Notebook: a 67-residue minibinder on a DUF938 domain-containing protein

The target surface covered here has an oily centre, rich in phenylalanine, isoleucine and methionine, with polar and charged residues around it. It belongs to a DUF938 domain-containing protein from Eutetramitia. Structures and binding outcomes alike were computed, not measured, so whether any design really binds is unknown.

Target sequence: MSFSSNYSEAAERNKEPIRQNSSSRRILEIASGYGQHVSHFARSFPSYEFQPSELTSQSFESIVERCKDLNNVQAPIIVDISQEWEEVINHLKEEGANGLDNSTKFHSIIAINLLHISPWKTTLMLMQNASQLLQDNNEEGGYLFIYGPFNVNHEFTSEGNKNFDEHLKSRCEEWGIRDVQDVEKEANLYGLKLLERISMPANNFTLVFKKMSTSKIE
Starting binder: MPERTRSMSLKEAKAIVRAAKKEGKLDYFDVDDFDDDDDDDFDDDDEDGYLYYILVMLAVLVIYLFR

This is the structural model for those sequences.
């Protein structure tokens, strides 16, 4: 059985119920790669529904295969988070994917290993788009989780990260390890408050942001 | 005041995940564990690093998805 056949079957299943409403336990994952993370998350949280996405469809068959035993994972969709969300929606319509529209909201958004291997514009647009996409009830949801290496107070947290940053810039001048304070400053412009910075193995962090109706400082 | 950084050990992450499983918030059967009575963290290879990452990430998700 080929990967294309599996993807087509998953896509058919996903067309039916996605258009649902806001009470949602829907989570968007940006840059899902080969589905290693979204498959673990979806298996672990069966009461949540996961929407994987990638810049291109190259990995979609892998995502579908890893998630094939799960009933809470939607077919992956193409999302370039550096574009206005309206343009993302228009592209999806051209591809025949009808499950999302401008009123779609997500409980949470997850981005793993994205910011340092993309231009700064991707970070800017992620914040703008996340603020639009996250549900807006101050009591539930509205979280943006961002995982990866980060500088803190504009300093590298290890020599390994300094070397990695040089490598990233050698591959694309606009890539590089971002600084927590810079990311937080941009998030604040769109009402996304940094709740917590969590240390992770290998000198990485998970940043947890919450969509607020006002910019409160705790 | 500088931003708060929370550090979470593997043992702490396992405890959070197990508690969430008991409460029906999470269904991750690999945590049911082998229980090892023994706490030596000498696990040494790259797959243990992924285990640490995934458990901490699941613990973080539990904390916020069920807040």
């Amino acid at each position: 059985m080929s990967f294309s056949s599996n993807y087509s079957e998953a896509a058919e299943r996903n067309k039916e119920p996605i258009r649902q409403n806001s009470s949602s336990r829907r989570i968007l994952e940006i840059a899902s790669g080969y589905g290693q993370h979204v498959s673990h998350f979806a298996r672990s949280f069966p009461s949540y529904e996961f929407q994987p996405s990638e810049l291109t469809s190259q990995s979609f068959e892998s995502i579908v295969e890893r998630c094939k035993d799960l009933n809470n994972v939607q077919a992956p969709i193409i999302v370039d988070i550096s574009q206005e969300w309206e343009e993302v929606i228009n592209h999806l319509k051209e591809e025949g994917a009808n499950g999302l529209d401008n009123s779609t909201k997500f409980h949470s958004i997850i981005a793993i290993n994205l910011l340092h291997i993309s231009p700064w514009k991707t970070t800017l647009m992620l914040m703008q788009n996340a603020s639009q996409l996250l549900q807006d009830n101050n009591e539930e949801g509205g979280y943006l989780f961002i995982y990866g290496p980060f500088n803190v107070n504009h300093e590298f947290t290890s020599e390994g990260n300094k070397n990695f940053d040089e490598h990233l810039k050698s591959r694309c001048e606009e890539w590089g390890i971002r600084d927590v304070q810079d990311v937080e400053k941009e998030a604040n412009l769109y009402g996304l408050k940094l709740l917590e910075r969590i240390s992770m193995p290998a000198n990485n962090f998970t940043l947890v942001f919450k969509k607020m109706s006002t910019s409160k400082i705790e | 005041m500088p931003e708060r950084t929370r550090s979470m050990s593997l043992k702490e992450a396992k405890a959070i995940v197990r508690a969430a499983k008991k409460e029906g918030k999470l269904d991750y059967f690999d945590v049911d564990d082998f229980d090892d009575d023994d706490d030596d963290d000498f696990d040494d290879d790259d797959e243990d690093g992924y285990l640490y990452y995934i458990l901490v990430m699941l613990a973080v998700l539990v904390i916020y998805l069920f807040r």

In the starting model, the binder's long helix, from Tyr50 to Phe66, lay over the target's Phe41, Phe45, Phe145 and Met200. Its first strand ran beside target residues 197 to 199, with binder Arg6 in a salt bridge to the target's Glu196. Each mutant below carried four swaps and was compared with the baseline, the best design so far.

1. The first mutant had methionine in place of Leu26, arginine in place of Leu65, leucine in place of Phe66 and lysine in place of Arg67. Leu26 had touched the target's Ser44 and Phe45; Leu65 and Phe66 had both covered Phe45 and Tyr48, Leu65 also reaching Ile27. Arg67 had only come near Tyr143. Put simply, these swaps were predicted to make the binder stick to the target far less tightly, and the baseline stayed. The model could not place the mutant reliably, so there were no new contacts to read. A likely reason is the charge brought by Arg65 into an oily site.

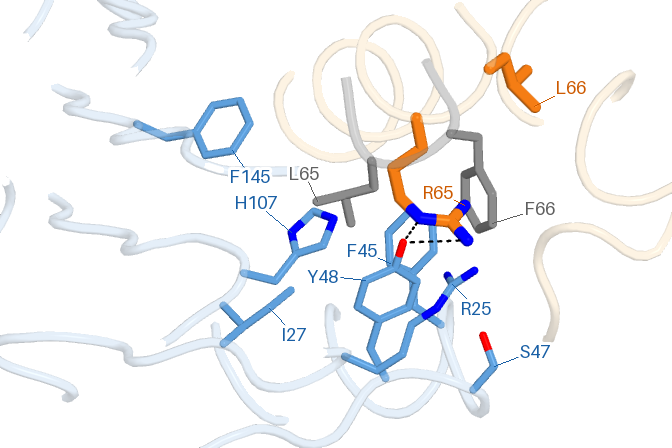
Close-up of arginine in place of Leu65 and leucine in place of Phe66 (old side chains gray, new ones orange, target residues blue), with the target's Ile27, Phe45 and Tyr48 among those drawn. Each close-up shows one of several predicted models, with close polar atoms joined by dashes; a bond that most other predictions lack is treated as absent in the text.

2. The next mutant had phenylalanine in place of Glu3, lysine in place of Ser7, leucine in place of Tyr50 and glutamate in place of Tyr53. Glu3 and Ser7 had made only marginal contact. Tyr50 had hydrogen-bonded to the target's His40, and Tyr53 to His37, while also touching Tyr147 and Met200. Our model suggested that this set enhances recognition of the target, and it became the baseline. Phe3 now lay against the target's Glu184, Leu194, Leu195 and Arg197; Glu53 hydrogen-bonded to His37 and Asn113. The added oily contact at Phe3 may have helped, but no swap was tested alone.

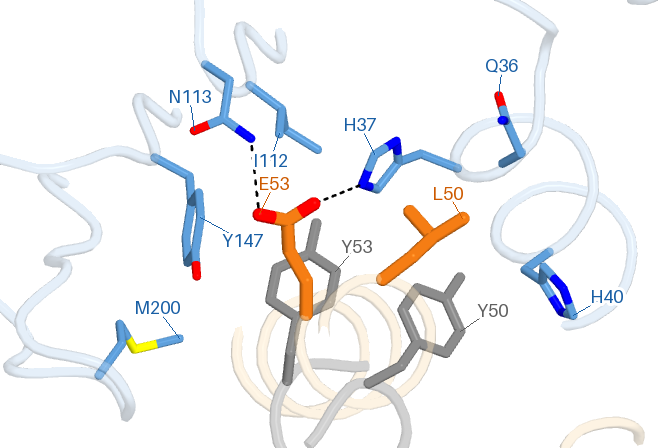
Close-up of glutamate in place of Tyr53 and leucine in place of Tyr50, with the target's Gln36, His37, His40, Asn113 and Tyr147 among those drawn.

3. Here aspartate stood in place of Arg4, arginine in place of Thr5, tyrosine in place of Lys7 and lysine in place of Leu65. Arg4 had held a salt bridge to the target's Glu196, Thr5 had sat near Arg197, Lys7 had touched Ser199, and Leu65 had covered Ile27, Phe45 and Tyr48. Following these swaps, the complex was predicted to be less stable, so the baseline stood. Asp4 lost its contacts and Lys65 kept only a marginal one with Tyr48, though Tyr7 added Met200. Charge again seems a poor match for the oily site at 65.

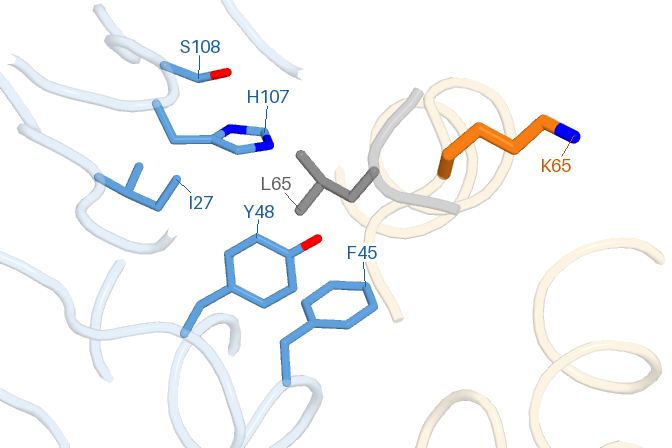
Close-up of lysine in place of Leu65, with the target's Ile27, Phe45, Tyr48, His107 and Ser108 drawn.

4. This mutant had valine in place of Arg4, glutamate in place of Arg6, tryptophan in place of Tyr28 and phenylalanine in place of Leu58. Both arginines had paired with the target's Glu196; Tyr28 had hydrogen-bonded to His40, and Leu58 had touched Phe41 and Phe45. What the set did to predicted binding, relative to the baseline, was reduce it greatly, and it was dropped. Trp28 kept only Arg43, and Phe58 only Ser44. Glu6 now faced Glu196, and repulsion between like charges probably contributed.

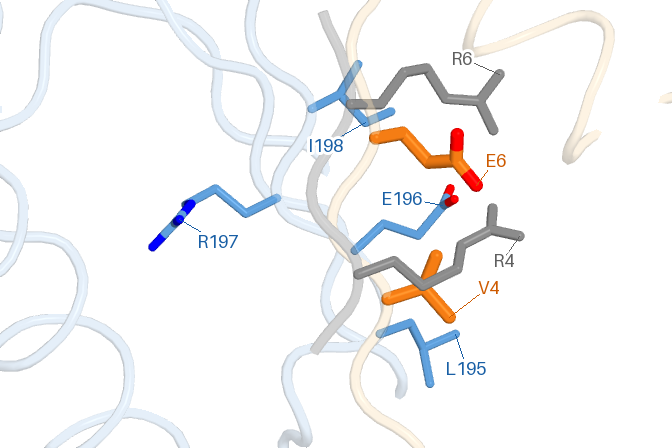
Close-up of glutamate in place of Arg6 and valine in place of Arg4, with the target's Leu195, Glu196, Arg197 and Ile198 drawn.

5. Tyrosine went in place of Arg6, arginine in place of Phe42, methionine in place of Leu58 and proline in place of Tyr64. Phe42 had touched the target's Pro201 and Ala202, while Tyr64 had covered Tyr143, Phe145 and Val208 and hydrogen-bonded to Glu196. The mutant should bind the target far less avidly than the baseline, which was kept. Tyr6 replaced its salt bridge with a hydrogen bond to Glu196, Arg42 lost contact, and Met58 still met Phe41 and Phe45. Pro64 has no hydroxyl to bond with Glu196, a plausible part of the loss.

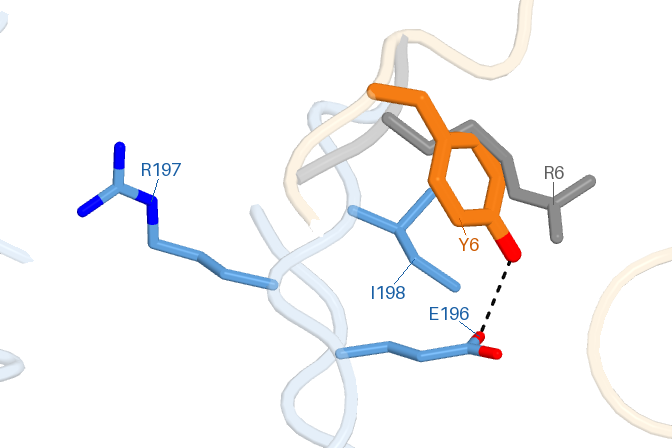
Close-up of tyrosine in place of Arg6, with the target's Glu196, Arg197 and Ile198 drawn.

6. The swaps were isoleucine in place of Arg4, leucine in place of Arg6, methionine in place of Leu50 and leucine in place of Val60. Leu50 had touched the target's Gln36 and His37, and Val60 had touched Phe145 and Ile198. Quick pass on this mutant: it seemed to hurt predicted binding, and the baseline held. Met50 kept its contacts and Leu60 added Thr206 and Val208. Both salt bridges to Glu196 were gone, however, which probably outweighed that.

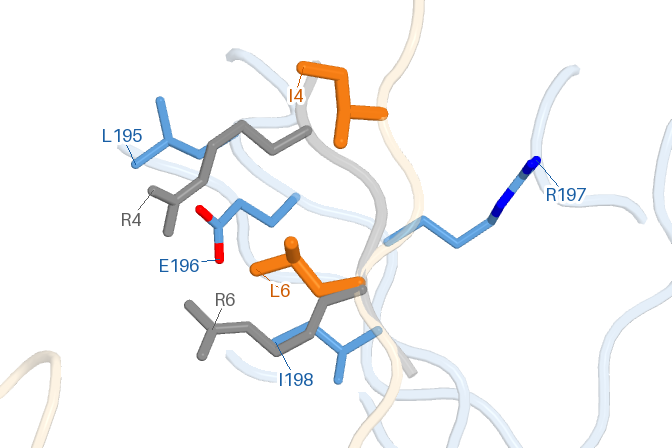
Close-up of leucine in place of Arg6 and isoleucine in place of Arg4, with the target's Leu195, Glu196, Arg197 and Ile198 drawn.

7. This mutant had glutamate in place of Asp27, tyrosine in place of Asp41, proline in place of Asp44 and leucine in place of Met57. Asp27 had come close to the target's Arg43 and Ser44, Asp41 to Ala202 and Asn203, and Asp44 to nothing. Met57 had touched Phe41, Tyr147 and Thr206. Put simply, the set was predicted to make the binder stick to the target more tightly, and it became the new baseline. Glu27 made backbone hydrogen bonds with Ser44 and touched Pro46; Leu57 exchanged Thr206 for Ile112. Leucine's oily side chain suits that neighbour, but the gain cannot be assigned to one swap.

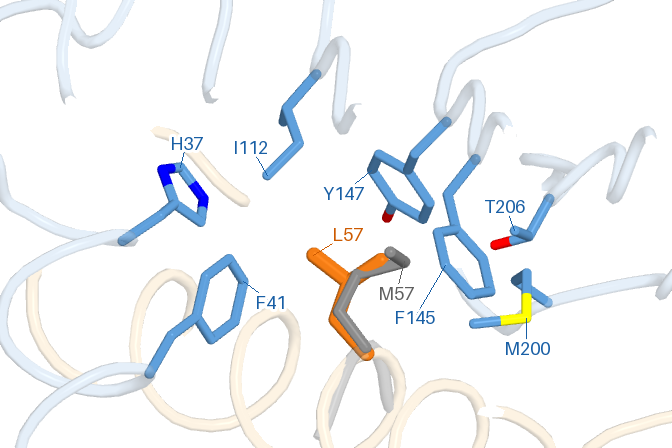
Close-up of leucine in place of Met57, with the target's Phe41, Ile112, Tyr147 and Thr206 among those drawn.

8. Histidine replaced Arg4, glutamate replaced Lys25, tyrosine replaced Asp40 and valine replaced Leu61. Arg4 had paired with the target's Glu196, Lys25 had sat near Ser44 and Phe45, Asp40 had touched Pro201 and bonded to Ala202 through its backbone, and Leu61 had covered Phe41, Phe45, Ile110 and Phe145. Our model suggested little or no effect on recognition of the target, so the baseline was not replaced. His4 kept its backbone bonds but not the salt bridge, Tyr40 lost contact, and Val61 kept only the two phenylalanines 45 and 145. The contacts do not show what offset these losses.

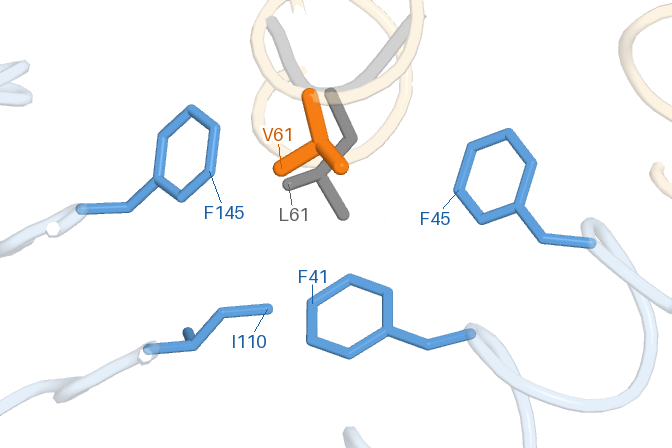
Close-up of valine in place of Leu61, with the target's Phe41, Phe45, Ile110 and Phe145 drawn.

9. Leucine went in place of Met8, aspartate in place of Glu27, and tyrosine in place of both Leu50 and Glu53; the last three restored starting residues. Met8 had touched the target's Met200, and Glu53 had hydrogen-bonded to His37 and Tyr147. Following these swaps, the complex was predicted to be less stable, and the baseline stayed. Asp27 kept its contacts, Tyr50 gained a hydrogen bond to the backbone of Gln36, and Tyr53 kept His37 but lost its bond to Tyr147. Losing glutamate's charge at 53 may matter, but the contacts do not settle it.

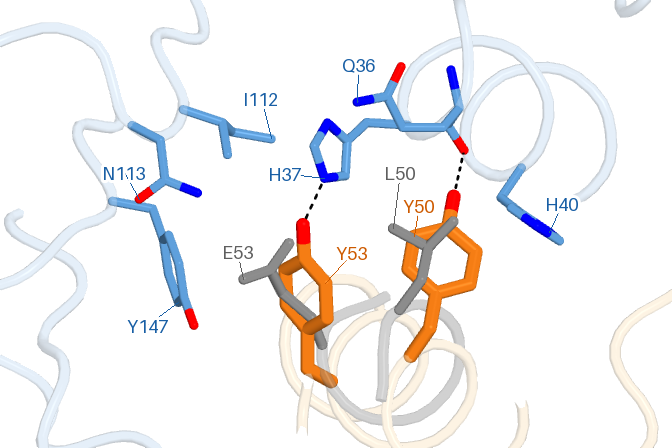
Close-up of tyrosine in place of Glu53 and of Leu50, with the target's Gln36, His37, His40, Ile112, Asn113 and Tyr147 drawn.

10. This mutant had isoleucine in place of Arg4, lysine in place of Arg6, glutamine in place of Leu26 and valine in place of Phe42. The arginines had both paired with the target's Glu196, Leu26 had touched Ser44 and Phe45, and Phe42 had touched Pro201 and Ala202. What the set did to predicted binding, relative to the baseline, was reduce it; nothing was carried forward. Gln26 kept its contacts, while the smaller Val42 lost Pro201. Lys6 stayed near Glu196 without a modelled salt bridge, so both pairings were lost together, a likely cost.

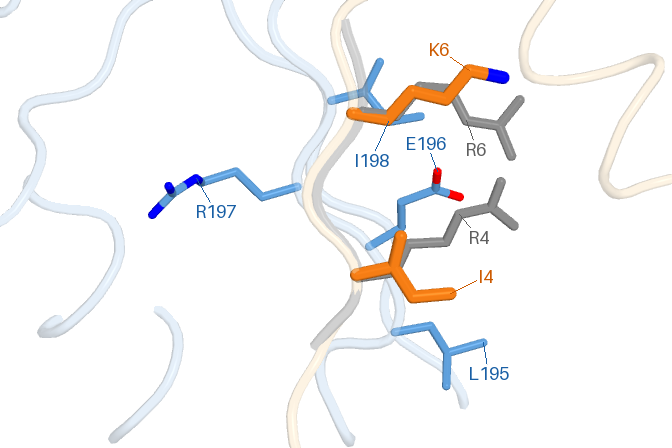
Close-up of lysine in place of Arg6 and isoleucine in place of Arg4, with the target's Leu195, Glu196, Arg197 and Ile198 drawn.

11. Methionine stood in place of Leu51, asparagine in place of Ile54, phenylalanine in place of Leu58 and glutamine in place of Arg67. Leu51 had sat near the target's His40, Ile54 had touched it, and Leu58 had met Phe41, Ser44 and Phe45. The mutant should bind the target less avidly than the baseline, which stood. Asn54 gained a hydrogen bond to the backbone of Gln36, and Gln67 one to Tyr143. Phe58 lost Phe41, perhaps because its ring is bulkier than leucine.

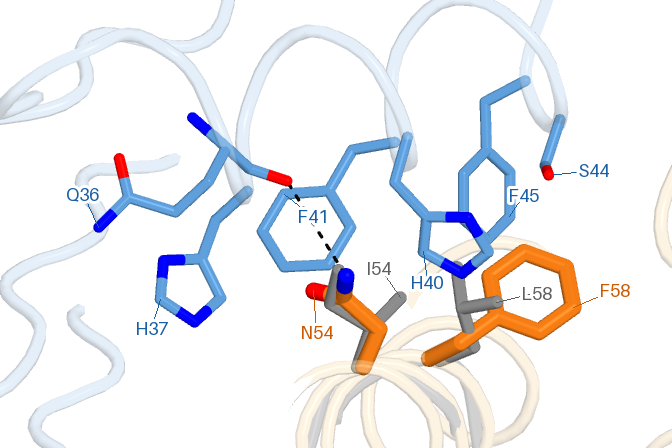
Close-up of phenylalanine in place of Leu58 and asparagine in place of Ile54, with the target's Gln36, His37, His40, Phe41, Ser44 and Phe45 drawn.

12. The swaps were tyrosine in place of Glu27, tryptophan in place of Tyr28, asparagine in place of Leu51 and histidine in place of Ile54. Glu27 had held the target's Ser44 and Pro46, Tyr28 had touched Arg43, and Ile54 had touched His40. Quick pass: the set seemed to hurt predicted binding, and the baseline remained. Tyr27 kept its contacts, Trp28 added His40, and His54 hydrogen-bonded to His37 and His40. These local gains do not explain the result, although Asp40 and Phe42 lost contacts elsewhere.

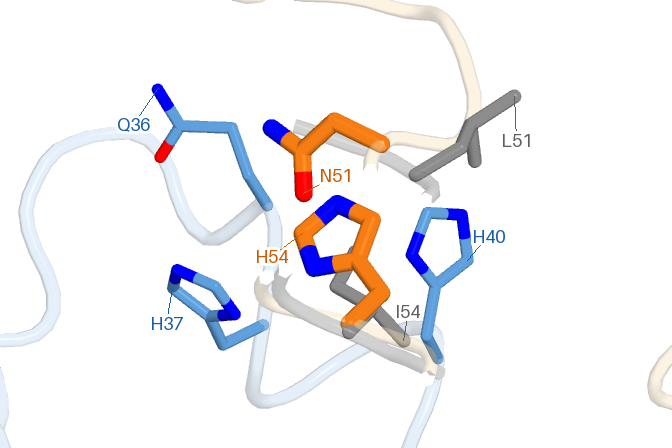
Close-up of histidine in place of Ile54 and asparagine in place of Leu51, with the target's Gln36, His37 and His40 drawn.

13. Aspartate went in place of Leu57, phenylalanine in place of Leu58, valine in place of Leu61 and lysine in place of Tyr64. The three leucines had shared the target's Phe41, with Leu57 also on Ile112 and Tyr147; Tyr64 had covered Phe145 and hydrogen-bonded to Glu196. Put simply, these swaps were predicted to make the binder stick to the target far less tightly, and they were set aside. No reliable placement emerged, hence no contacts to compare. Charge at 57, among oily residues, is a likely problem.

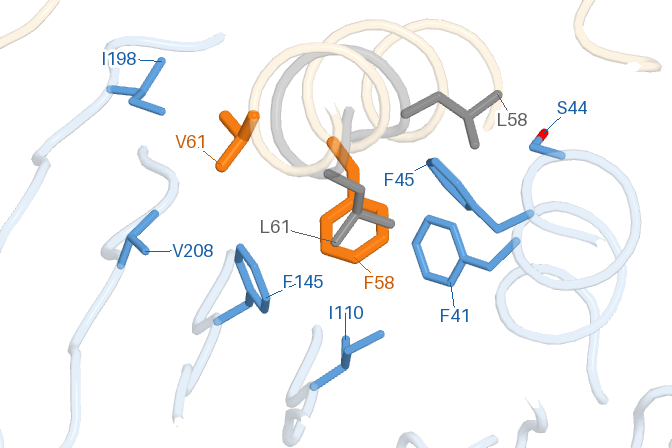
Close-up of phenylalanine in place of Leu58 and valine in place of Leu61, with the target's Phe41, Ser44, Phe45, Ile110 and Phe145 among those drawn.

14. This mutant had lysine in place of Phe3, threonine in place of Ser9, serine in place of Leu26 and aspartate in place of Tyr41. Phe3 had covered the target's Glu184, Leu194, Leu195 and Arg197, and Leu26 had touched Ser44 and Phe45. Ser9 had only neared Pro201, and Tyr41 had touched nothing. Our model suggested that the set hinders recognition of the target, and the baseline was retained. Lys3 formed a salt bridge with Glu184 but lost Leu195 and Arg197, and Ser26 made only marginal contact. The new charge pair probably did not repay the lost oily contact.

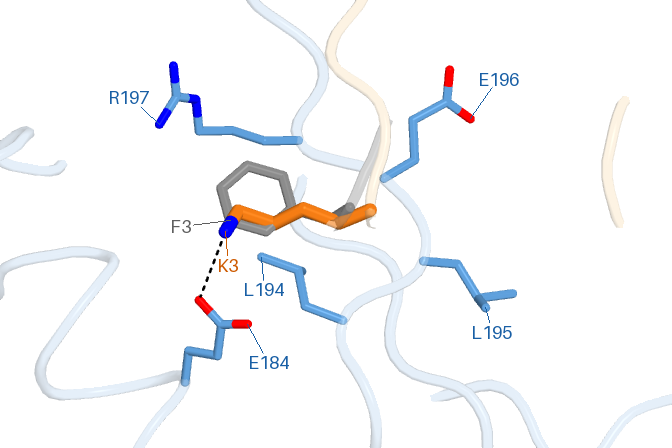
Close-up of lysine in place of Phe3, with the target's Glu184, Leu194, Leu195, Glu196 and Arg197 drawn.

15. Methionine replaced Arg6, valine replaced Tyr28, isoleucine replaced Phe29 and phenylalanine replaced Leu51. Arg6 had paired with the target's Glu196, Tyr28 had touched Arg43, and Phe29 and Leu51 had come near His40. Following these swaps, the complex was predicted to be less stable, with the baseline unchanged. Met6 kept its backbone bonds and added Ile198, but being uncharged it could not keep the salt bridge, a likely cost. Val28 lost Arg43, and Ile29 lost contact.

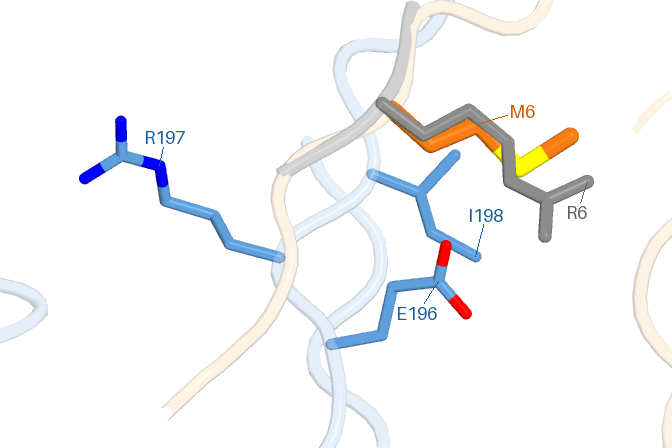
Close-up of methionine in place of Arg6, with the target's Glu196, Arg197 and Ile198 drawn.

16. Tryptophan went in place of Phe3, alanine in place of Glu53, valine in place of Tyr64 and tyrosine in place of Leu65. Glu53 had hydrogen-bonded to the target's His37 and Tyr147, Tyr64 to Glu196, and Leu65 had covered Ile27, Phe45 and Tyr48. What the set did to predicted binding, relative to the baseline, was reduce it greatly, and it went no further. Trp3 kept most of its contacts, and Tyr65 hydrogen-bonded to Ser108 but lost Phe45. Ala53 and Val64 cannot make side-chain hydrogen bonds, which probably contributed.

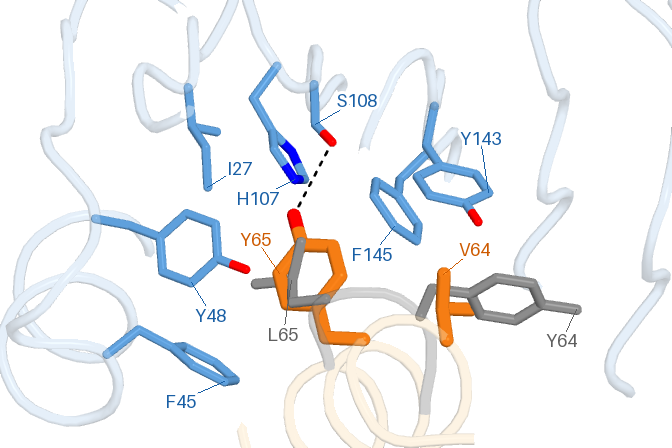
Close-up of tyrosine in place of Leu65 and valine in place of Tyr64, with the target's Ile27, Phe45, Tyr48, Ser108 and Phe145 among those drawn.

17. This mutant had valine in place of Leu10, aspartate in place of Tyr28, arginine in place of Phe42 and serine in place of Val56. Leu10 had touched the target's Pro201, Tyr28 Arg43, Phe42 Pro201 and Ala202, and Val56 Met200 and Pro201. The mutant should bind the target about as avidly as the baseline, which therefore stayed. Val10 and Asp28 kept their contacts, Ser56 lost Met200, and Arg42 only grazed Ala202. Asp28's charge, opposite to that of Arg43, may have compensated for some of this.

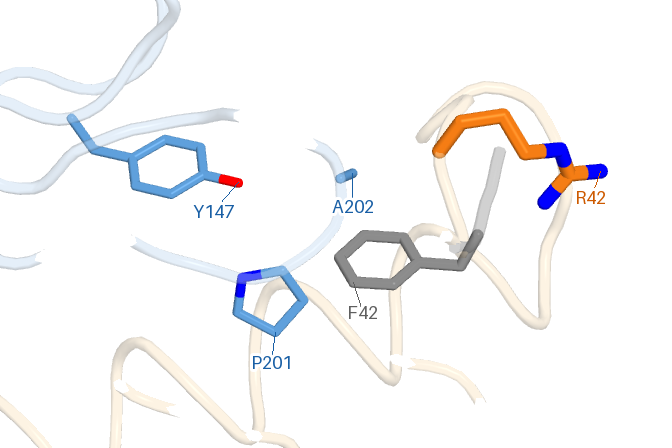
Close-up of arginine in place of Phe42, with the target's Tyr147, Pro201 and Ala202 drawn.

The best design overall was therefore mutant 7, which carries the swaps of mutants 2 and 7 together and was predicted to bind better than the start.

Final binder: MPFRTRKMSLKEAKAIVRAAKKEGKLEYFDVDDFDDDDDDYFDPDDEDGLLYEILVLLAVLVIYLFR

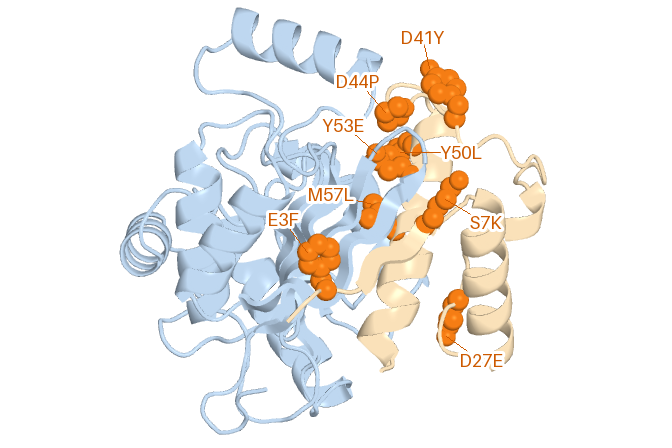
The whole final complex, target pale blue and binder pale orange, with the side chains that differ from the start as orange spheres.

What this target wants, as far as the predictions show, is an oily helix face with polar contacts beside it. They favor leucine at binder positions 57, 58 and 65, against the target's Phe41, Phe45 and neighbouring oily residues. Charge at 57 or 65 appeared only in losing sets, as did phenylalanine at 58. Position 61 is less clear: valine appeared once in a neutral set and once in a far worse one. Tyr64, which joins oily contact to a hydrogen bond with the target's Glu196, had no successful replacement among proline, lysine and valine.

On the strand, the predictions favor arginine at 6, facing Glu196; every replacement there came in a losing set, and glutamate brings like charge. Arg4 adds a second pairing, but the neutral set with histidine suggests it is not strictly needed while Arg6 remains. Phenylalanine at 3 and glutamate at 53 arrived with a gain, and sets that replaced them lost. The rim near Arg43 and Pro201 looks more forgiving, since changes at 10, 28, 42 and 56 were neutral together. Because swaps always came in fours, each of these lessons is a lead to test singly, not a settled rule.